# Reading a nanobody interface on a CaMKII association-like domain

The surface this nanobody covers is mostly β-strand, with a little helix and loop at its margins, and it mixes hydrophobic side chains with charged ones. It belongs to an Escherichia coli protein containing a calcium/calmodulin-dependent protein kinase II (CaMKII) association domain.

Target sequence: MVSENYLSDAVLLPTVSNKARLTDAERVDYFEHFLAKKPTGKIDMRTIRLGCNKAIDTGTYTFTFADKSTVSARYTFTYAWDGKEWKISTHHSSAMPEG

Starting nanobody: QVQLVESGGGLVQAGGSLRLSCAASGRTFSINGMAWFRQAPGKEREFVAAVLLGVLTDYADSVKGRFTISRDNAKNTVFLQMNSLKPEDTAVYYCAAMKFLMLPEEDRFYDYWGQGTQVTVSS

A model of the two together, with the target as the first chain:
Amino acid sequence: MVSENYLSDAVLLPTVSNKARLTDAERVDYFEHFLAKKPTGKIDMRTIRLGCNKAIDTGTYTFTFADKSTVSARYTFTYAWDGKEWKISTHHSSAMPEG
Amino acid sequence: QVQLVESGGGLVQAGGSLRLSCAASGRTFSINGMAWFRQAPGKEREFVAAVLLGVLTDYADSVKGRFTISRDNAKNTVFLQMNSLKPEDTAVYYCAAMKFLMLPEEDRFYDYWGQGTQVTVSS
Repeated sequence: MVSENYLSDAVLLPTVSNKARLTDAERVDYFEHFLAKKPTGKIDMRTIRLGCNKAIDTGTYTFTFADKSTVSARYTFTYAWDGKEWKISTHHSSAMPEG
Repeated sequence: QVQLVESGGGLVQAGGSLRLSCAASGRTFSINGMAWFRQAPGKEREFVAAVLLGVLTDYADSVKGRFTISRDNAKNTVFLQMNSLKPEDTAVYYCAAMKFLMLPEEDRFYDYWGQGTQVTVSS
């Protein structure tokens, strides 16, 4: 399940919603709706910074949906080592200015 | 525990095509990313392609436009369609899987690895 990649207190700031998702249930709800549109995505560019117990992956990606519409967005993932696994601590995604 | 088994390798003439398969078995419900890496003799293992969450694809520049990664979620199988093959694509191709989503081009973040399948492209 996609939400298992996130810390229990992780923050998701999704592209197409004004609501931050702060709980597992809220993140599951968001991903269920997102995945129902049958997206296919491609990373267009990225920059990675890897520290001892934290990491950042920031860049752009483009999703194409079953109705052939597309969304291009800028993203930042941050990761934290929780003592056992690497998990997403934040995920920010915002549309390109031209939409 | 997850086991990965590659198949579909072989000998092919330059310009030809091959389709590699990687079947995952075991506790596959915990897998969030699958990828192909390759290693030619005397060279470092290199990233080829990944699919994350079944939907997000990433490719090495050297294979973009020629290779396509896809996943059959019902069978926990990932495929690599390799078209327009070149002699420099000759390598052992490894399937890899990551439990938790992390940096897909970094082999150190993949938890499970197959034993590899040989692809040889003759000129």

Numbering runs sequentially along each chain and follows no antibody scheme. Every structure and every effect on binding here is a computational prediction, with nothing measured. Each trial edits the current lead, the best nanobody so far, and residues belong to the binder unless marked as the target's.

## CDR3 and its neighbours

Trial 1 is F100L/M102F/L103S. In CDR3, F100 rests on target E85 and K87, M102 on target Y79 and W86, and L103 on target I48. If we introduce these edits, we see looser predicted binding. No reliable pose emerges, so we cannot trace the cause.

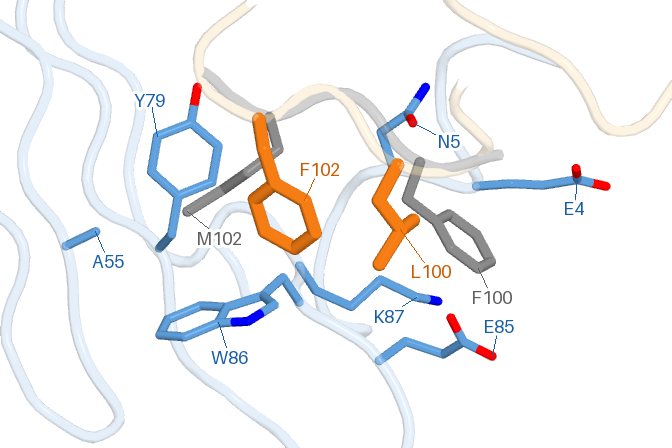
M102F and F100L laid onto the earlier pose, with old side chains gray, new ones orange, and target residues, including Y79, E85, W86 and K87, blue. Only one of the repeated predictions is pictured each time, with dashes for its possible hydrogen bonds; the text goes by what most predictions agree on, which may be fewer bonds.

Trial 2 isolates F100L, removing the ring beside target E85 and K87. Our annotation is affinity-reducing, as computed. The pose is again uncertain, suggesting that leucine cannot replace the ring in this arrangement.

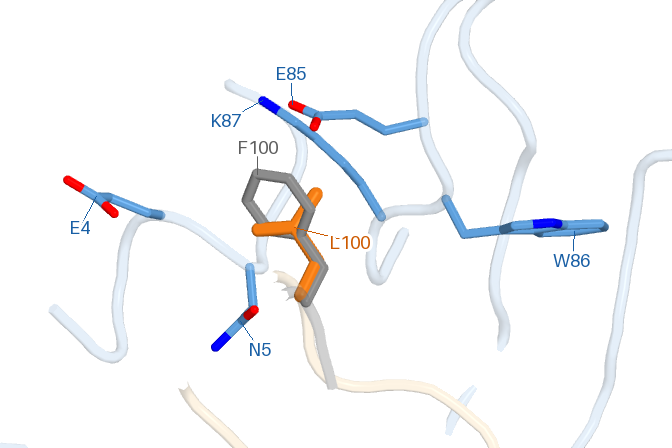
F100L near target E85, W86 and K87.

Trial 3 is K99L/L101V/R108L. K99 grazes target N5, L101 packs against it and adds a backbone hydrogen bond, and R108 brushes target L50. Swap these in and the binder is predicted to end up weaker. There is no dependable pose to explain why.

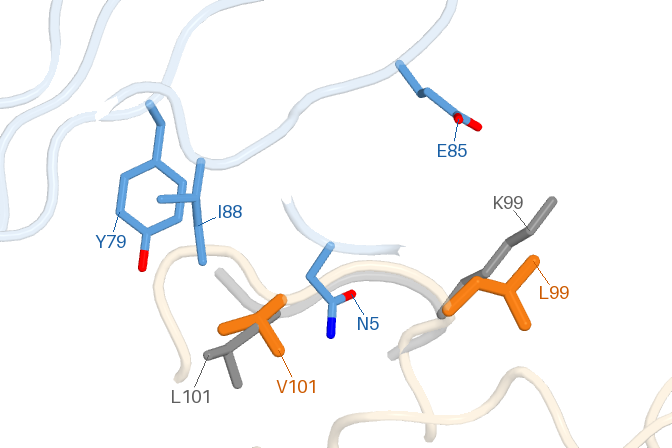
L101V and K99L near target N5, Y79 and E85.

Trial 4 is L52E/K99R/L101P. L52, in CDR2, has no steady partner, while K99 and L101 sit by target N5. With these edits we see tighter predicted binding, and this becomes the current lead.

The pose shifts. E52 forms a salt bridge with target R46, despite lying near the negative target D57. P101 settles on target Y79 and W86, R99 skims target W81, K84 and W86, and L53 leaves target V2 for N5, F77 and I88. Proline stiffens loops and packs well on aromatic rings, which may help, but no edit can take sole credit.

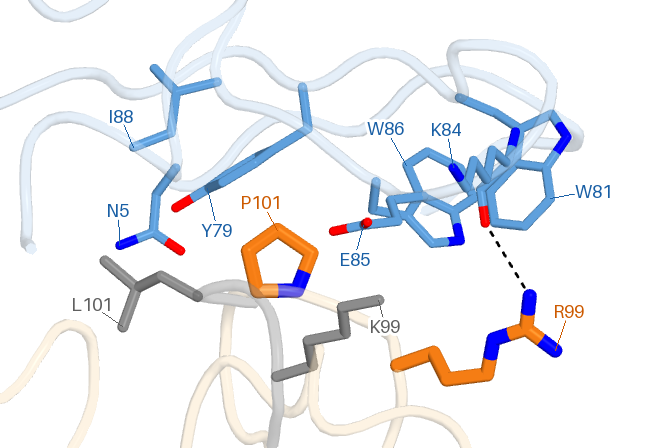
L101P and K99R near target N5, Y79, K84 and W86.

Trial 5 is V55H/D58N/M102I. V55 makes a backbone hydrogen bond with target G41, D58 leans on target I43, and M102 now spans target I48, L50, D57 and Y79. The computed annotation is strongly affinity-reducing. Without a trustworthy pose, the cause stays open.

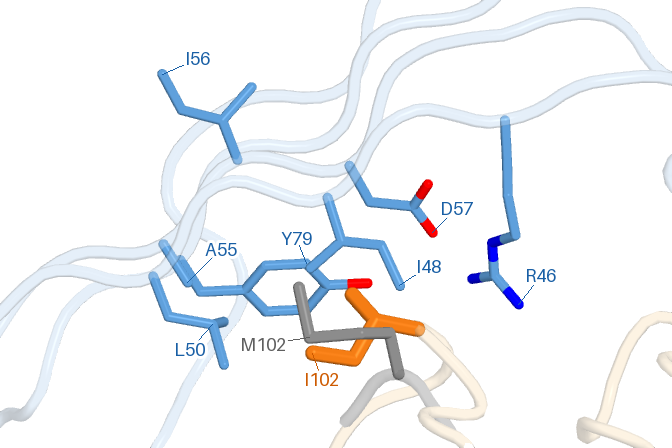
M102I near target I48, L50, D57 and Y79.

Trial 6 is D58E/R99K/M102F, revisiting D58 and M102 along with R99, which lightly touches target K84 and its neighbours. Swap these in and the modelled binder ends up weaker. E58 gains a salt bridge to target R46, K99 finds no steady partner, and F102 lies on target L50, A55, Y79 and W86. Meanwhile P101 loses target W86 and L53 loses target I88, so the new contacts may cost more useful ones.

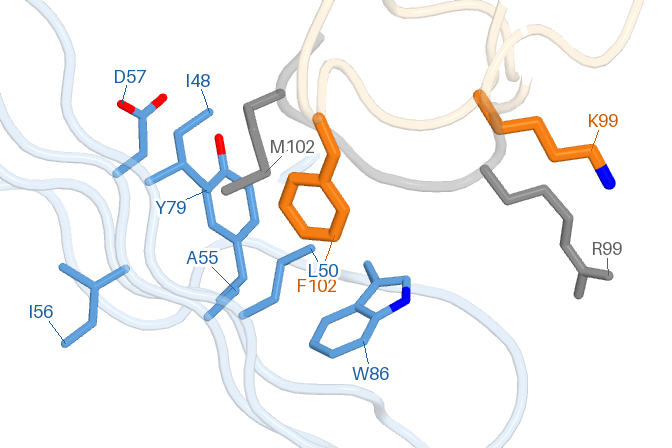
M102F and R99K near target L50, A55, Y79 and W86.

## CDR2 and the target's strands

Trial 7 is S30I/L53K. S30, in CDR1, just reaches target E85, and L53 nestles against target N5, F77 and I88. If we introduce this pair, we see much looser predicted binding. No pose is reliable, though a charge would plausibly fit badly in L53's largely hydrophobic site.

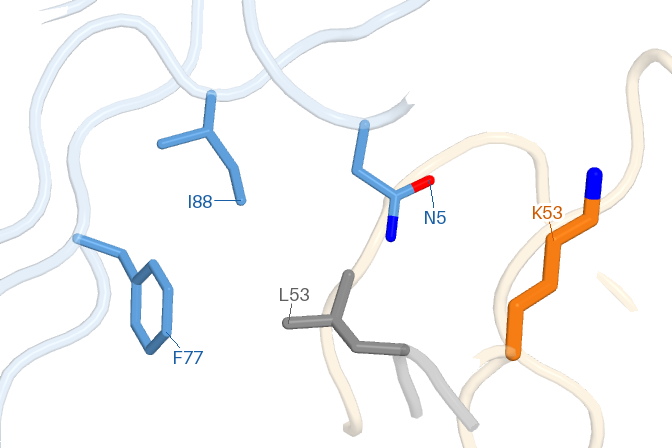
L53K near target N5, F77 and I88.

Trial 8 is S30T/E52H/V55P. S30 grazes target E85, E52 pairs with target R46, and V55 bonds to the backbone of target G41. The predicted annotation is affinity-reducing. T30 brushes target M1, and P55 keeps the backbone bond while packing against target P39 and F63. H52 rests on target I43 without the salt bridge, and L56 loses target F77; either loss could contribute.

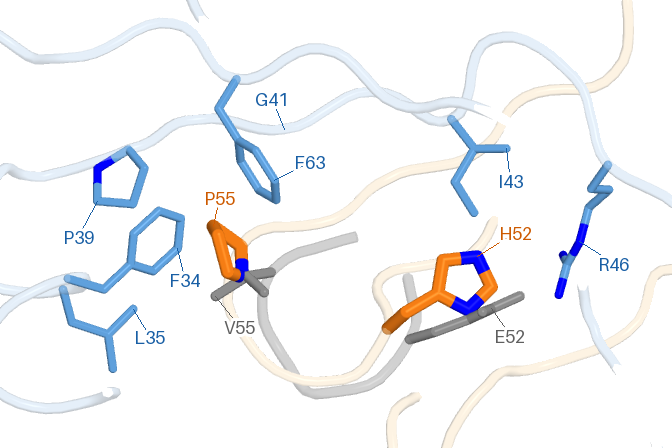
V55P and E52H near target P39, G41, I43 and R46.

Trial 9 is E52I/L53W/F100L. It replaces the partner of target R46, the leucine on target N5, F77 and I88, and the ring now on target L50, A55 and W86. Swap these in and we expect a weaker binder. In a shifted pose, L100 packs widely and R99 pairs with target E85. However, I52 has no salt bridge, W53 misses target F77, and P101 leaves both its aromatic partners. Those losses apparently outweigh the gains.

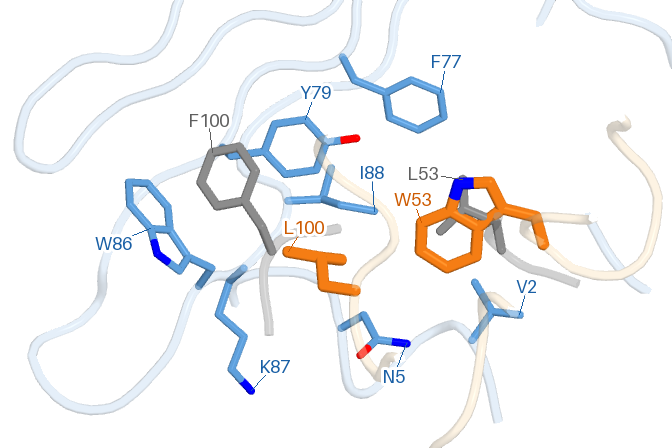
L53W and F100L near target N5, F77, W86 and I88.

## Around target Y79 and W86

Trial 10 is P101R, replacing the proline on target Y79 and W86. If we introduce it, we see roughly steady predicted binding, and the current lead stays. The pose moves, and R101 forms a salt bridge with target D57, hydrogen-bonds to target N5 and Y79, and packs against target F77 and Y79. It also approaches the positive target R46, and L53 loses target I88, so gains and costs seem to cancel.

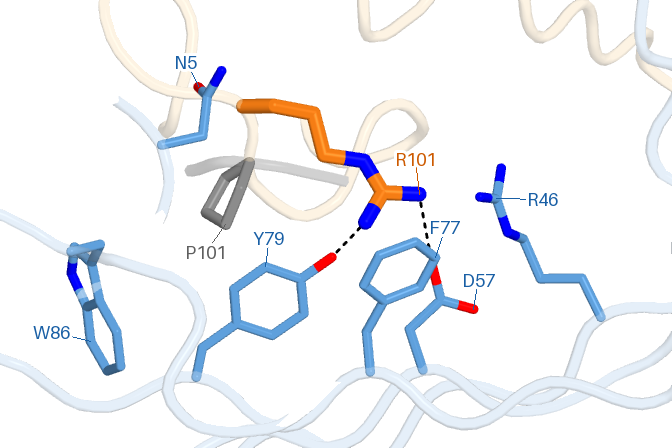
P101R near target R46, D57, F77 and Y79.

Trial 11 is F100M/L103S. F100 covers target L50, A55 and W86, while L103 hardly reaches target R46. The computed annotation is strongly affinity-enhancing, and both edits enter the current lead.

M100 packs on target W86 alone, and S103 skims target R46 and I48. V55 gains target F63, but L56 loses target Y61 and F77, and T57 loses its backbone bond to target I43. These contacts do not explain so large a gain. Flexible methionine may seat more easily, or serine may suit a mostly exposed position; the edits are not separated here.

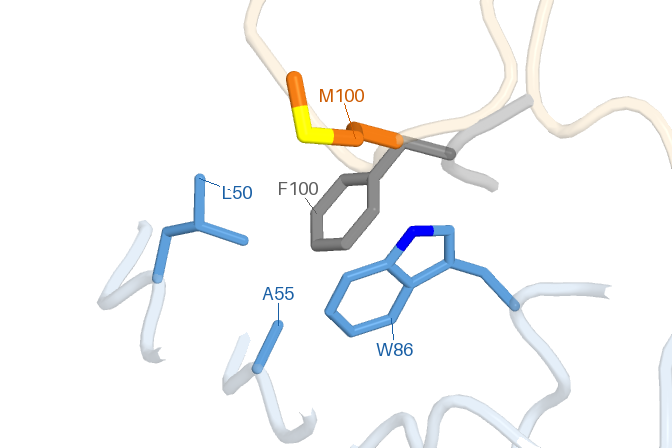
F100M near target L50, A55 and W86.

Trial 12 is D58E/M100L. D58 now lacks a steady partner, and M100 lies on target W86. Swap these in and the binder is predicted to end up weaker. E58 pairs with target K42, and L100 spreads over target L50, A55, Y79 and W86. Yet P101 loses target W86 and L53 loses target I88, as in trial 6, which may be the price.

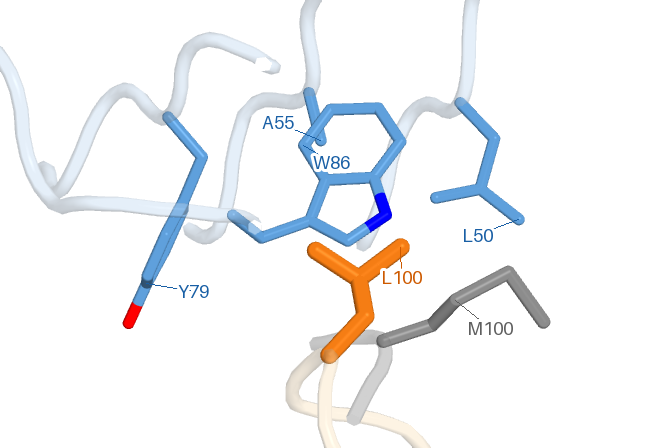
M100L near target L50, A55, Y79 and W86.

Trial 13 is L53W alone, at the site lined by target N5, F77 and I88. With it we see much looser predicted binding. W53 keeps target N5 and I88 but trades F77 for Y79. The bulky ring probably cannot sit where leucine does.

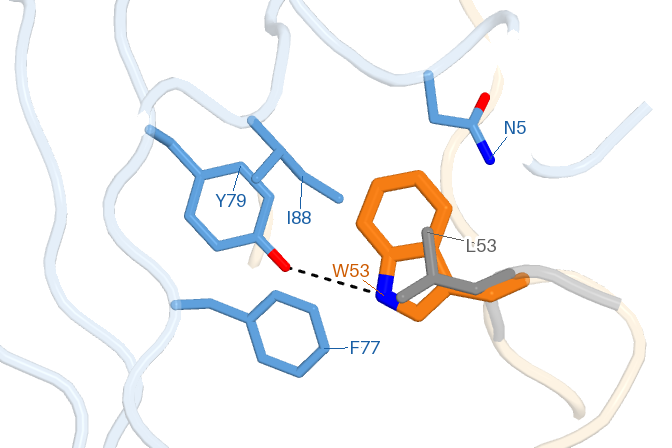
L53W near target N5, F77, Y79 and I88.

## CDR1 and the wider interface

Trial 14 is S30G/M102F. S30 now hydrogen-bonds to target E85, and M102 touches target L50. The predicted annotation is strongly affinity-reducing. F102 keeps target L50, but glycine has no hydroxyl to offer target E85, and P101 slips off target W86. Either loss may matter.

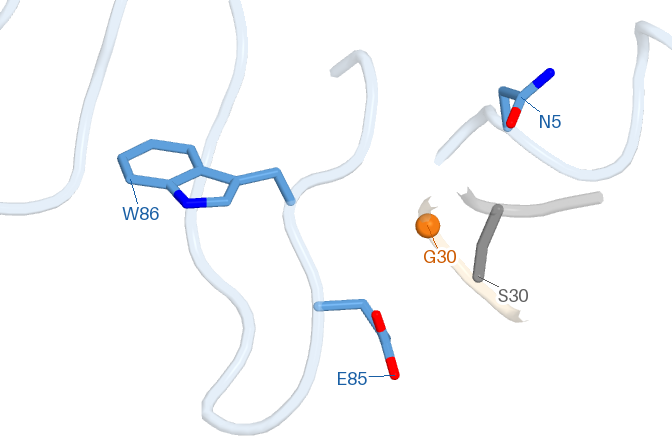
S30G near target N5, E85 and W86.

Trial 15 is T28S/L56M/M102D. T28 has no steady partner, L56 lies on target G41, I43 and F63, and M102 on target L50. Swap these in and the modelled binder ends up weaker. S28 grazes target E85, and M56 adds target K42 and Y61. D102 moves against target I48, likely a poor neighbour for a charge, while V55 loses target F63 and P101 loses target W86.

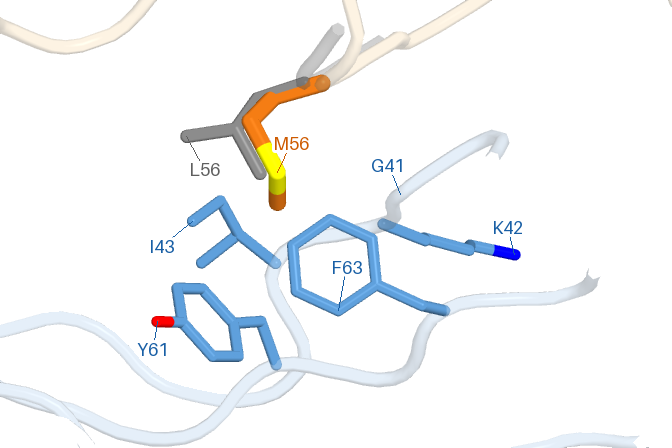
L56M near target K42, I43, Y61 and F63.

Trial 16 is R99Y/P101T. R99 brushes target W81, K84 and W86, and P101 sits on target Y79 and W86. If we introduce both, we see much looser predicted binding. No credible pose remains, so we cannot apportion the loss.

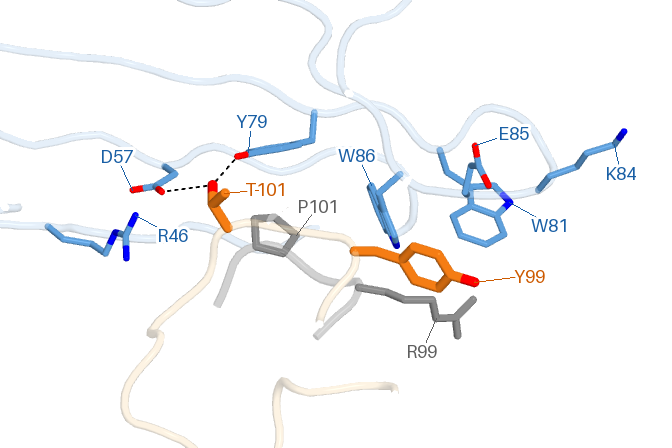
P101T and R99Y near target Y79, W81, K84 and W86.

Trial 17 is F29S/L53A/S103Q. F29 has no steady partner, L53 fills the site at target N5, F77 and I88, and S103 skims target R46 and I48. The computed annotation is strongly affinity-reducing. S29 hydrogen-bonds to target E85 and Q103 brushes target I48, but A53 only grazes target V2, and P101 loses target W86. Alanine is probably too small for leucine's site.

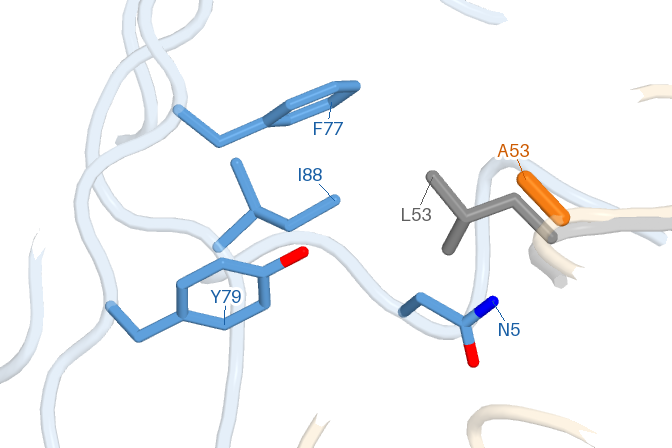
L53A near target N5, F77 and I88.

Trial 18 is N32L, replacing a CDR1 asparagine that hydrogen-bonds to target Y79. Swap it in and the binder is predicted to end up stronger, becoming the current lead. L32 packs against target N5 and Y79. Covering the tyrosine ring seems to be worth more than a hydrogen bond that water could also supply.

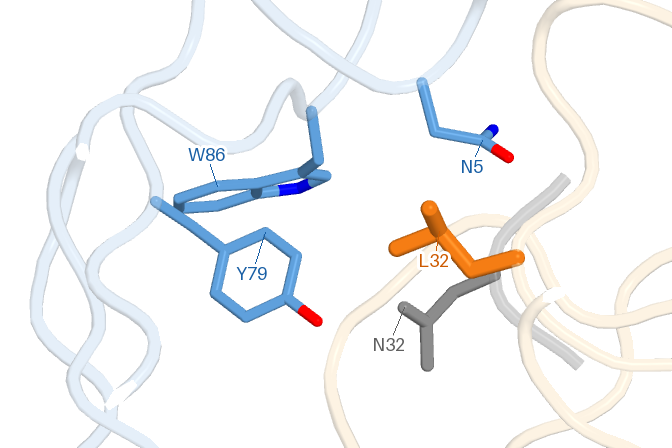
N32L near target N5, Y79 and W86.

## What this surface asks for

The best design overall carries N32L/L52E/K99R/F100M/L101P/L103S. Its modelled interface is confident, and it is predicted to bind far better than the start.

Final nanobody: QVQLVESGGGLVQAGGSLRLSCAASGRTFSILGMAWFRQAPGKEREFVAAVELGVLTDYADSVKGRFTISRDNAKNTVFLQMNSLKPEDTAVYYCAAMRMPMSPEEDRFYDYWGQGTQVTVSS

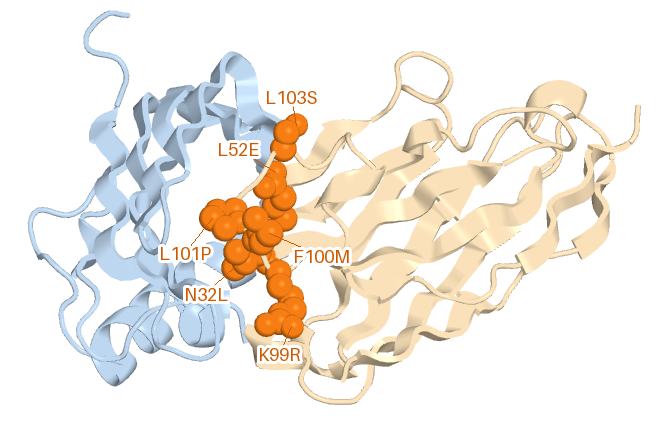
The final complex, with the target pale blue, the binder pale orange, and side chains that differ from the start as orange spheres.

The predictions favor moderately sized hydrophobic side chains at the centre: L32 on target N5 and Y79, L53 on target N5, F77 and I88, M100 on target W86, P101 on target Y79 and W86, and M102 on target L50. Arginine is tolerated at 101 in an earlier lead, with a shifted pose. In CDR2, V55 and T57 bond to the backbone of target G41, while L56 covers target I43, Y61 and F63.

Around this centre, the favored design pairs E52 with target R46 and R27 with target E85. It keeps S30 beside target E85, bonds R99 to the backbone of target K84, and has a small polar residue at 103.

The predictions argue against tryptophan at 53 and, from combined edits only, against lysine or alanine there and against replacing E52 or M102. Every variant carrying leucine at 100 also fares worse. Above all, they caution against adding contacts that pull L53 or P101 off their partners.